The target is a DOMON-like domain-containing protein from Brevundimonas.

Target sequence: MILNAALSAFGASGFHNSEAITVEFDIEGRSWIHVSFRLSGFGGQVVLPEWLDSIAATHARRSADYAAAFVANRNGKKANPLTASDPDLGRADGLWRTTCFEVFAQLRDGSYAEFNISPSGQWAAYHFSSYREGGGNLDGHVQVIRSEQAGGAFELDAILHWPEWPHIDRIALSAVIEASDGSLSYWALAHPSDKPDFHHPDSFVLELS

Starting binder sequence: SKEKAKILAKIESLAYFIYEIEEKMLKDDDDDDEEEDEKEIKKAVKKIFELLELLKDDDDPEIQKNLKKTKKNLKKVF

Folding the sequences together gives this model.
Amino acid sequence: MILNAALSAFGASGFHNSEAITVEFDIEGRSWIHVSFRLSGFGGQVVLPEWLDSIAATHARRSADYAAAFVANRNGKKANPLTASDPDLGRADGLWRTTCFEVFAQLRDGSYAEFNISPSGQWAAYHFSSYREGGGNLDGHVQVIRSEQAGGAFELDAILHWPEWPHIDRIALSAVIEASDGSLSYWALAHPSDKPDFHHPDSFVLELS
Amino acid sequence: SKEKAKILAKIESLAYFIYEIEEKMLKDDDDDDEEEDEKEIKKAVKKIFELLELLKDDDDPEIQKNLKKTKKNLKKVF
């Protein structure tokens, strides 16, 4: 199932007709999803954290683990590659202090995950038992596979791994955008409060069936 | 270096993809789409080999060690 959405800037009055943040995500009933964020119309006036070379080796190691697990499974030996690699590589806190893309996923019991994704390839994932209760690390990880400026737009593609994806009930989507002057703007599917609040229960407006 | 990281991320994504298809095939005894799944696996592996060729001369020893492991394992089957 492919879903498309557009984010709105908090405050509405600061929204420029040319500025757009759109999101496409693909849910196939697997333990992972593919999400794409696209920024356009910002005129290149956005701070985009650069790729960290230090995570390049992580991709190579994870590739080796998945390939080995694939071969083992084909030979009937059942391998789990997630235990063979460090799932915390690239994980960092505080990513929202600059340009950062966020996916929230709520289960039927009201608990939810927050995924934070940086243009740098760093990421975080947190679990909450209810509105802002918890915030410990989620048993999942993120793979940033594209972070690119091209043709006046910025595109970020990521794979979000989490065993609970087949059981999610609702989605919230948001972004923090840092402008070149250091100011932050807050973008989301919905802004149900008089302050930016991406965790607000009424912001989970994308229903999955 | 930015291009290197993107190529490495794509190799990882494809390797995860074939792992997931194979994992699903092991758990589903009545998978009627086994031939189509094998076609998708072969397509992804072909792309992995193409991307590995782009990085064959990378000078990072940890990266080269793991890319060689990826290639060696996939060559056992293809």

All structures and effects on binding are computed predictions, not measurements.

## Design 1: A9V+Y19F

In helix 1 of the starting binder, the current lead, A9 contacts target H59, and Y19 contacts target A69 and P81. With A9V+Y19F introduced, predicted affinity holds steady. V9 adds target W51 and I145, and F19 adds target W32, Y66 and F70, but losses elsewhere may offset these gains. Neither mutation is kept.

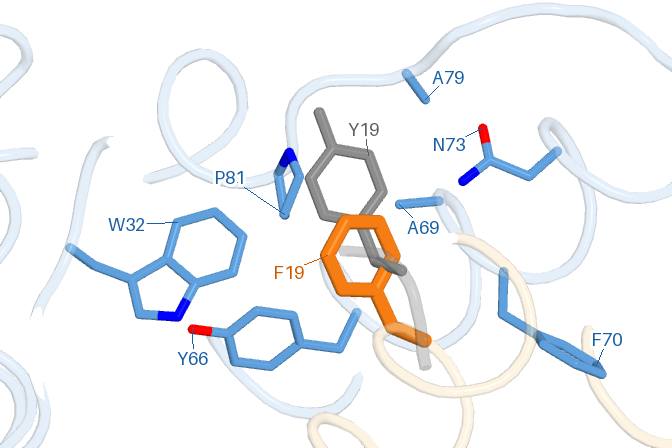
Y19F, with the old side chain gray, the new one orange, and target residues including Y66, F70 and P81 blue. In every panel, a dashed line is a polar contact in that particular model; a bond that most other predictions lack is treated as absent in the text.

## Design 2: I11M+E23K

Binder I11 and E23, in helix 1, only graze target S63 and N73, respectively. Swapping in I11M+E23K leaves modelled binding much like that of the current lead, which stays. M11 rests more fully on target S63 while K23 remains marginal, suggesting that little changes.

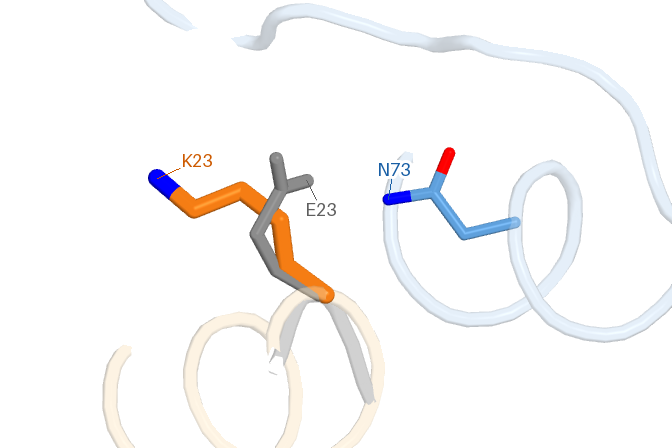
E23K beside target N73, with the old binder overlaid on the new pose.

## Design 3: Y16M

Binder Y16, in helix 1, lies against target W32 and Y66. Taken alone, the Y16M variant is expected to bind about as tightly as the current lead and is set aside. The flexible methionine also reaches target I159 and H161, perhaps balanced by binder A15 losing target S63 and Y66.

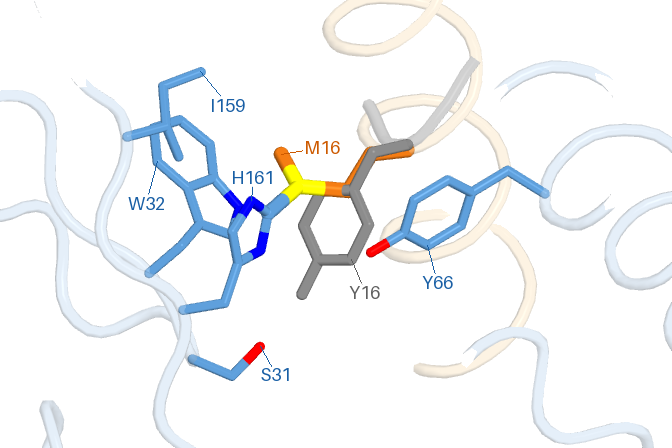
Y16M with target W32, Y66, I159 and H161.

## Design 4: K2Y+E23T

In helix 1, binder K2 has no consistent partner, and E23 grazes target N73. Applied to the current lead, K2Y+E23T is computed to be binding-neutral and is not kept. Y2 meets target W51 and T23 hydrogen-bonds to target N73, but these peripheral contacts apparently add little.

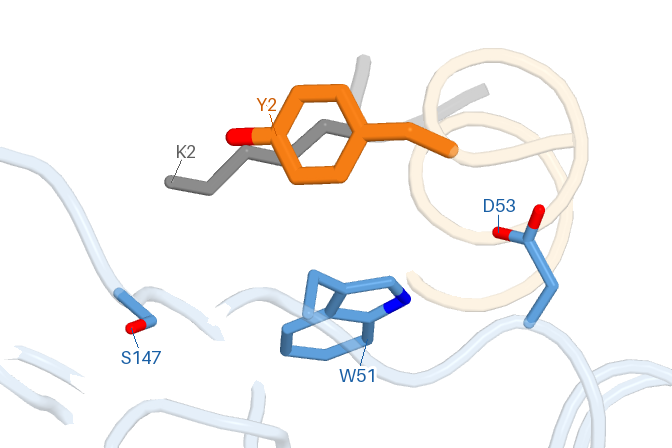
K2Y with target W51, D53 and S147.

## Design 5: E12K+E20I+L67Y

In helix 1, binder E12 forms a salt bridge with target R62, hydrogen-bonds to target H59 and touches target Y66, while E20 lacks a steady partner. Binder L67, in helix 3, contacts target A60. With E12K+E20I+L67Y introduced, predicted affinity falls, and the current lead stays.

K12 loses the salt bridge and side-chain hydrogen bond, I20 meets target W32, and Y67 scarcely reaches target A60. A positive charge beside target R62 or a poorer fit of helix 3 could be responsible.

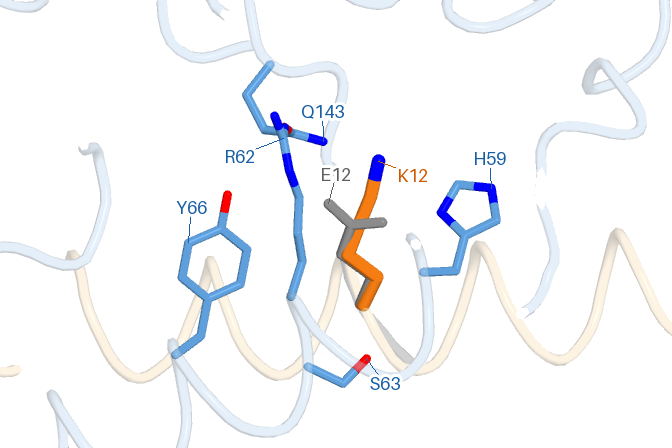
E12K with target H59, R62 and Y66, with the old binder overlaid on the new pose.

## Design 6: I11N

Binder I11 makes only glancing contact with target S63. Swapping in I11N gives a far weaker predicted binder, which is discarded. No reliable complex emerges, and so slight a contact does not explain the drop. Since methionine is tolerated in design 2, this position may need a hydrophobic side chain to support the binder's fold.

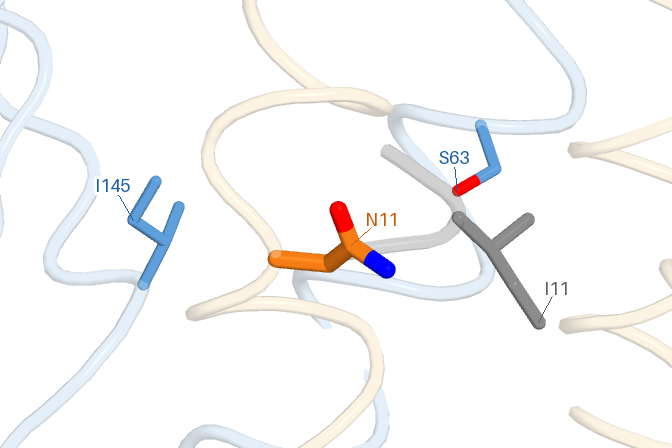
I11N overlaid on the earlier pose, with target S63 and I145.

## Design 7: K2L+V77F

Binder K2 lacks a steady contact, and V77, in helix 3, touches target R74. The K2L+V77F variant is predicted to bind about as tightly as the current lead, which stays. L2 makes a backbone hydrogen bond with target D53. F77 gains target F70 as binder F78 loses it, so one ring may simply replace another.

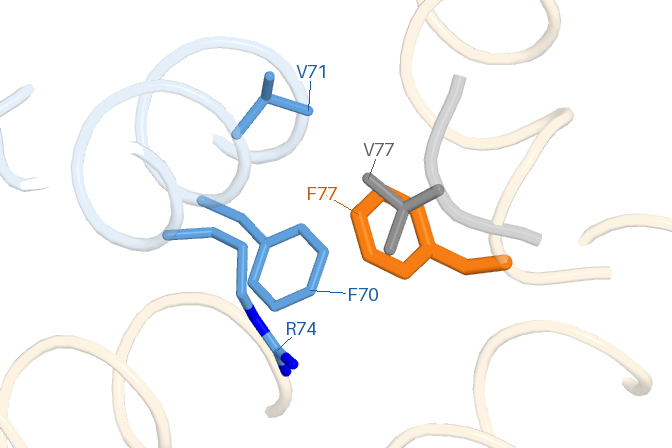
V77F with target F70, V71 and R74, with the old binder overlaid on the new pose.

## Design 8: I11N+F78Q

Binder I11 grazes target S63, and the terminal F78 leans on target F70. Applied to the current lead, I11N+F78Q strongly disfavors predicted binding and is dropped. The binder cannot be placed reliably. I11N alone has the same effect, so the cost of F78Q is unknown.

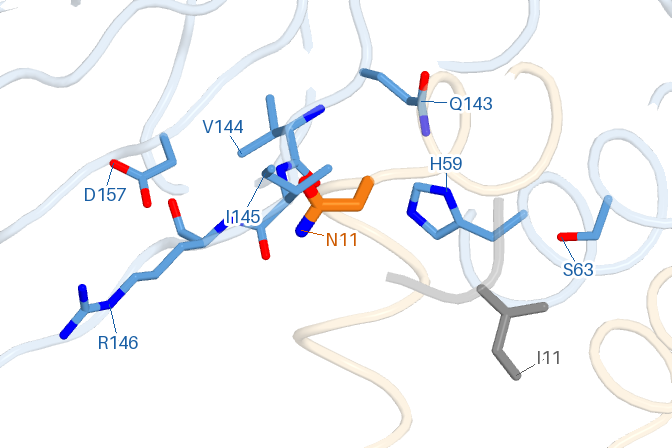
I11N overlaid on the earlier pose, with target residues including H59, S63 and I145.

## Design 9: I18V+N73L

Binder I18, in helix 1, contacts target F70, and binder N73, in helix 3, contacts target A67 and A68. With I18V+N73L introduced, computed affinity holds steady, and neither mutation is kept. V18 retains its partner and L73 adds target V71, but binder F78 loses target F70, suggesting an even trade of nonpolar contacts.

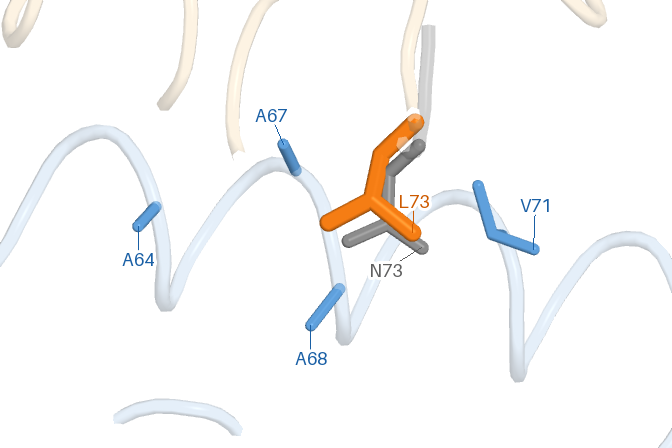
Binder N73L with target A67, A68 and V71.

## Design 10: S13N

Binder S13, in helix 1, brushes target I145. Swapping in S13N leaves expected binding like that of the current lead, which stays. N13 only skims target I145 and R146, probably too lightly to matter.

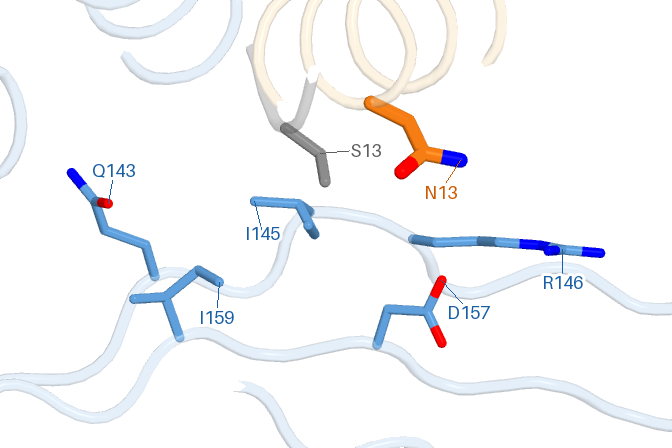
S13N with target Q143, I145 and R146.

## Design 11: L8A+E12F

In helix 1, binder L8 contacts target A56 and H59, and E12 makes its polar links to target H59 and R62. The L8A+E12F variant is predicted to bind more tightly and becomes the current lead.

F12 gives up those links but lies against target H59, R62, Y66, Q143 and I145, keeping the backbone hydrogen bond with target S63. A8 touches only target A56. A broad ring may suit this partly aromatic patch better than a carboxylate, and alanine may make room for it, although neither mutation is tested alone.

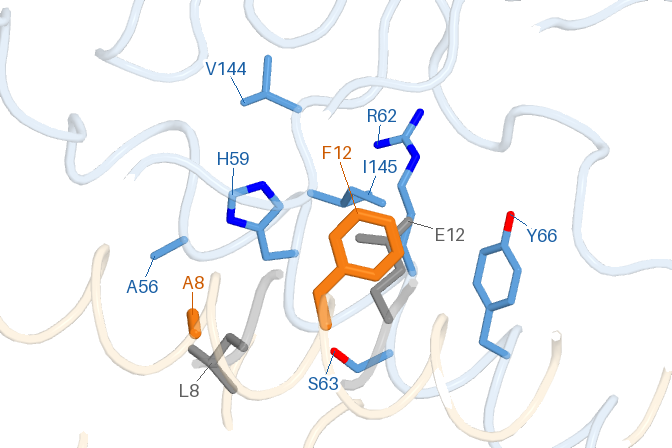
L8A+E12F with target A56, H59, R62, Y66 and I145.

## Design 12: K10R+I18Y+Y19E

In helix 1, binder K10 grazes target E148, I18 contacts target F70, and Y19 covers target Y66, A69 and P81. Applied to the current lead, K10R+I18Y+Y19E strongly disfavors modelled binding and is discarded. No dependable pose remains to interpret, but a charge against the nonpolar patch at position 19 or crowding at position 18 is a plausible cause.

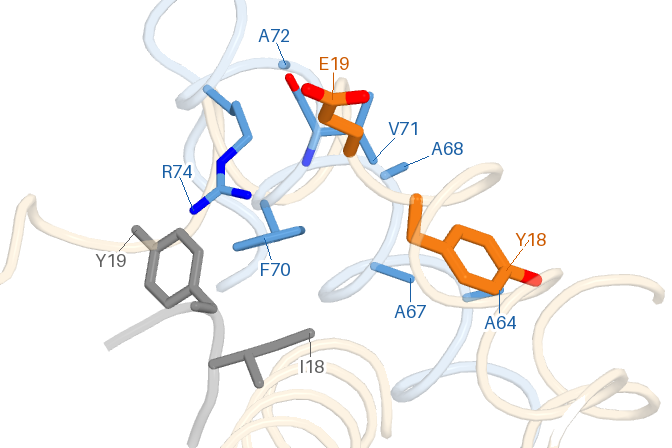
I18Y+Y19E overlaid on the earlier pose, with target A67, F70, V71 and R74.

## Design 13: Y19R+L74D

Binder Y19 covers target Y66, A69 and P81, and L74, in helix 3, contacts target A67 and F70. With Y19R+L74D introduced, predicted affinity falls sharply, and the current lead stays. The binder's placement becomes uncertain. Both mutations put charges at nonpolar contacts, where shedding water is probably costly.

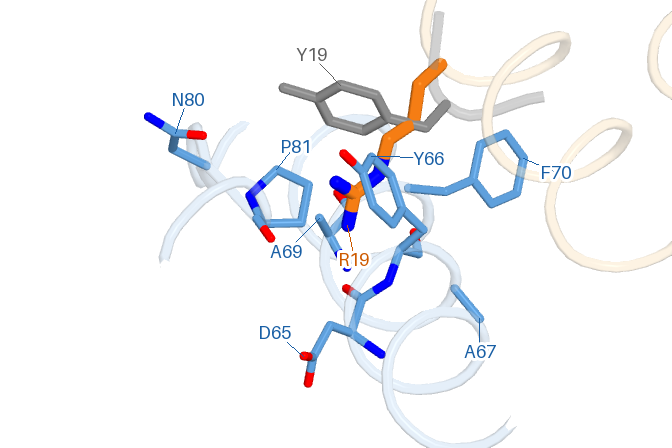
Y19R overlaid on the earlier pose, with target Y66, A69, F70 and P81.

## Design 14: Y16M

Binder Y16 now contacts target Y66, I145 and I159. Swapping in Y16M gives a stronger predicted binder, which becomes the current lead. M16 touches target W32, Y66 and I159, while binder A9 gains target I145 and helix 3 gains contacts with target R61 and A67. An unfavorable approach of binder K27 to target R30 also disappears.

The same mutation is neutral in design 3, so its benefit appears to depend on L8A+E12F. Methionine may fit beside F12 more easily than a second ring does.

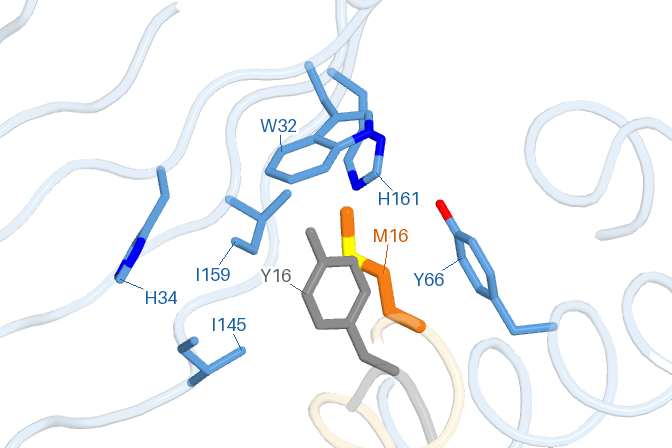
Y16M with target W32, Y66, I145 and I159.

## Design 15: K10D+S13Y+E22Q

In helix 1, binder K10 has no steady partner, S13 brushes target I145, and E22 touches target F70 and forms a salt bridge with target R74. The K10D+S13Y+E22Q variant is expected to bind more tightly and becomes the current lead.

Y13 rests on target I145, and Q22 trades the salt bridge for hydrogen bonds to target N73 and the backbone of target F70. D10 remains unengaged. Added nonpolar coverage and the amide's ability to donate hydrogen bonds may both help, but their contributions are not separated.

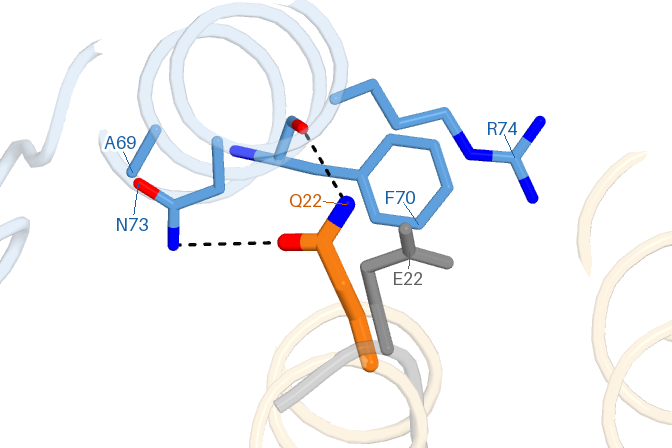
E22Q with target F70, N73 and R74.

## Design 16: I18V+D32K

Binder I18 contacts target F70, while D32, in helix 2, makes no lasting target contact. Applied to the current lead, I18V+D32K is predicted to be binding-neutral and is not kept. V18 still reaches target F70 and K32 finds no partner, which probably explains the tolerance.

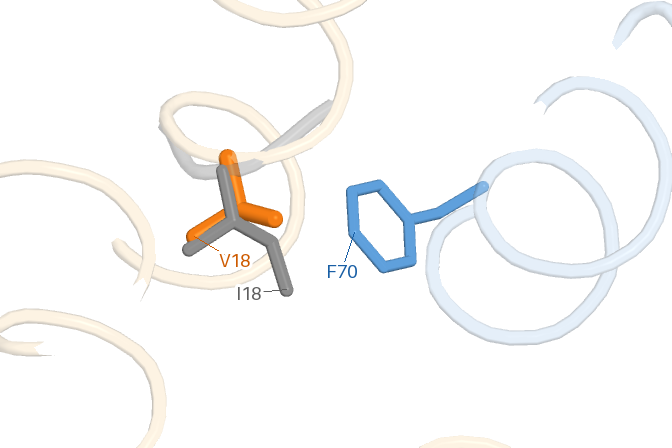
I18V beside target F70.

## Design 17: K6R+E20I+D37S

In helix 1, binder K6 forms a salt bridge with target E148, and E20 now hydrogen-bonds to target W32. Binder D37, in helix 2, has no steady partner. With K6R+E20I+D37S introduced, computed affinity falls, and the mutations are dropped. R6 keeps the salt bridge but approaches the like-charged target R146, and I20 touches target W32 without the hydrogen bond. Either change could contribute.

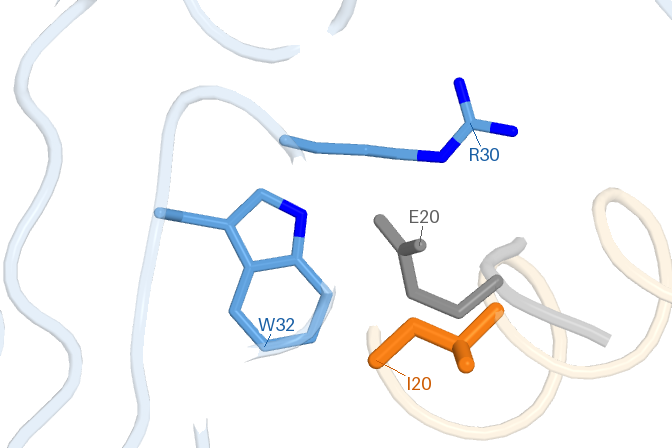
E20I with target R30 and W32.

## Final design and target preferences

The best design is design 15, which carries L8A+K10D+E12F+S13Y+Y16M+E22Q. It is predicted to bind far better than the starting binder, with a confidently modelled interface.

Final binder sequence: SKEKAKIAADIFYLAMFIYEIQEKMLKDDDDDDEEEDEKEIKKAVKKIFELLELLKDDDDPEIQKNLKKTKKNLKKVF

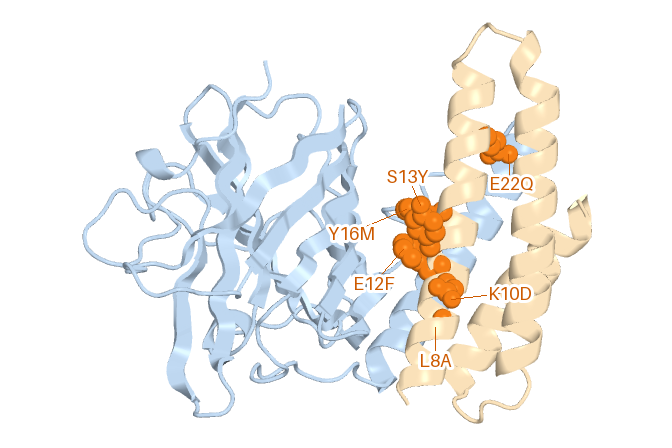
The final complex, with the target pale blue, the binder pale orange, and side chains that differ from the start as orange spheres.

The predictions favor a binder whose helices 1 and 3 present largely nonpolar faces to target residues A56 to R74. On helix 1, they favor aromatic F12 with small A8 around target A56, H59 and Y66, and, in that setting, flexible M16 against target Y66 and I159. Aromatic Y13 on target I145 and neutral, polar Q22 by target F70 and N73 are favored as part of a combined change.

Binder position 11 accepts isoleucine or methionine, 18 isoleucine or valine, and 19 tyrosine or phenylalanine. Binder L67 and L74, which meet target alanines, appear worth keeping, as do the polar links from K6 to target E148 and from E20 to target W32.

The predictions most clearly disfavor asparagine at binder position 11. Combined mutations also argue, less directly, against charges at 19 or 74, lysine at 12, tyrosine at 18 or 67, arginine at 6 and isoleucine at 20.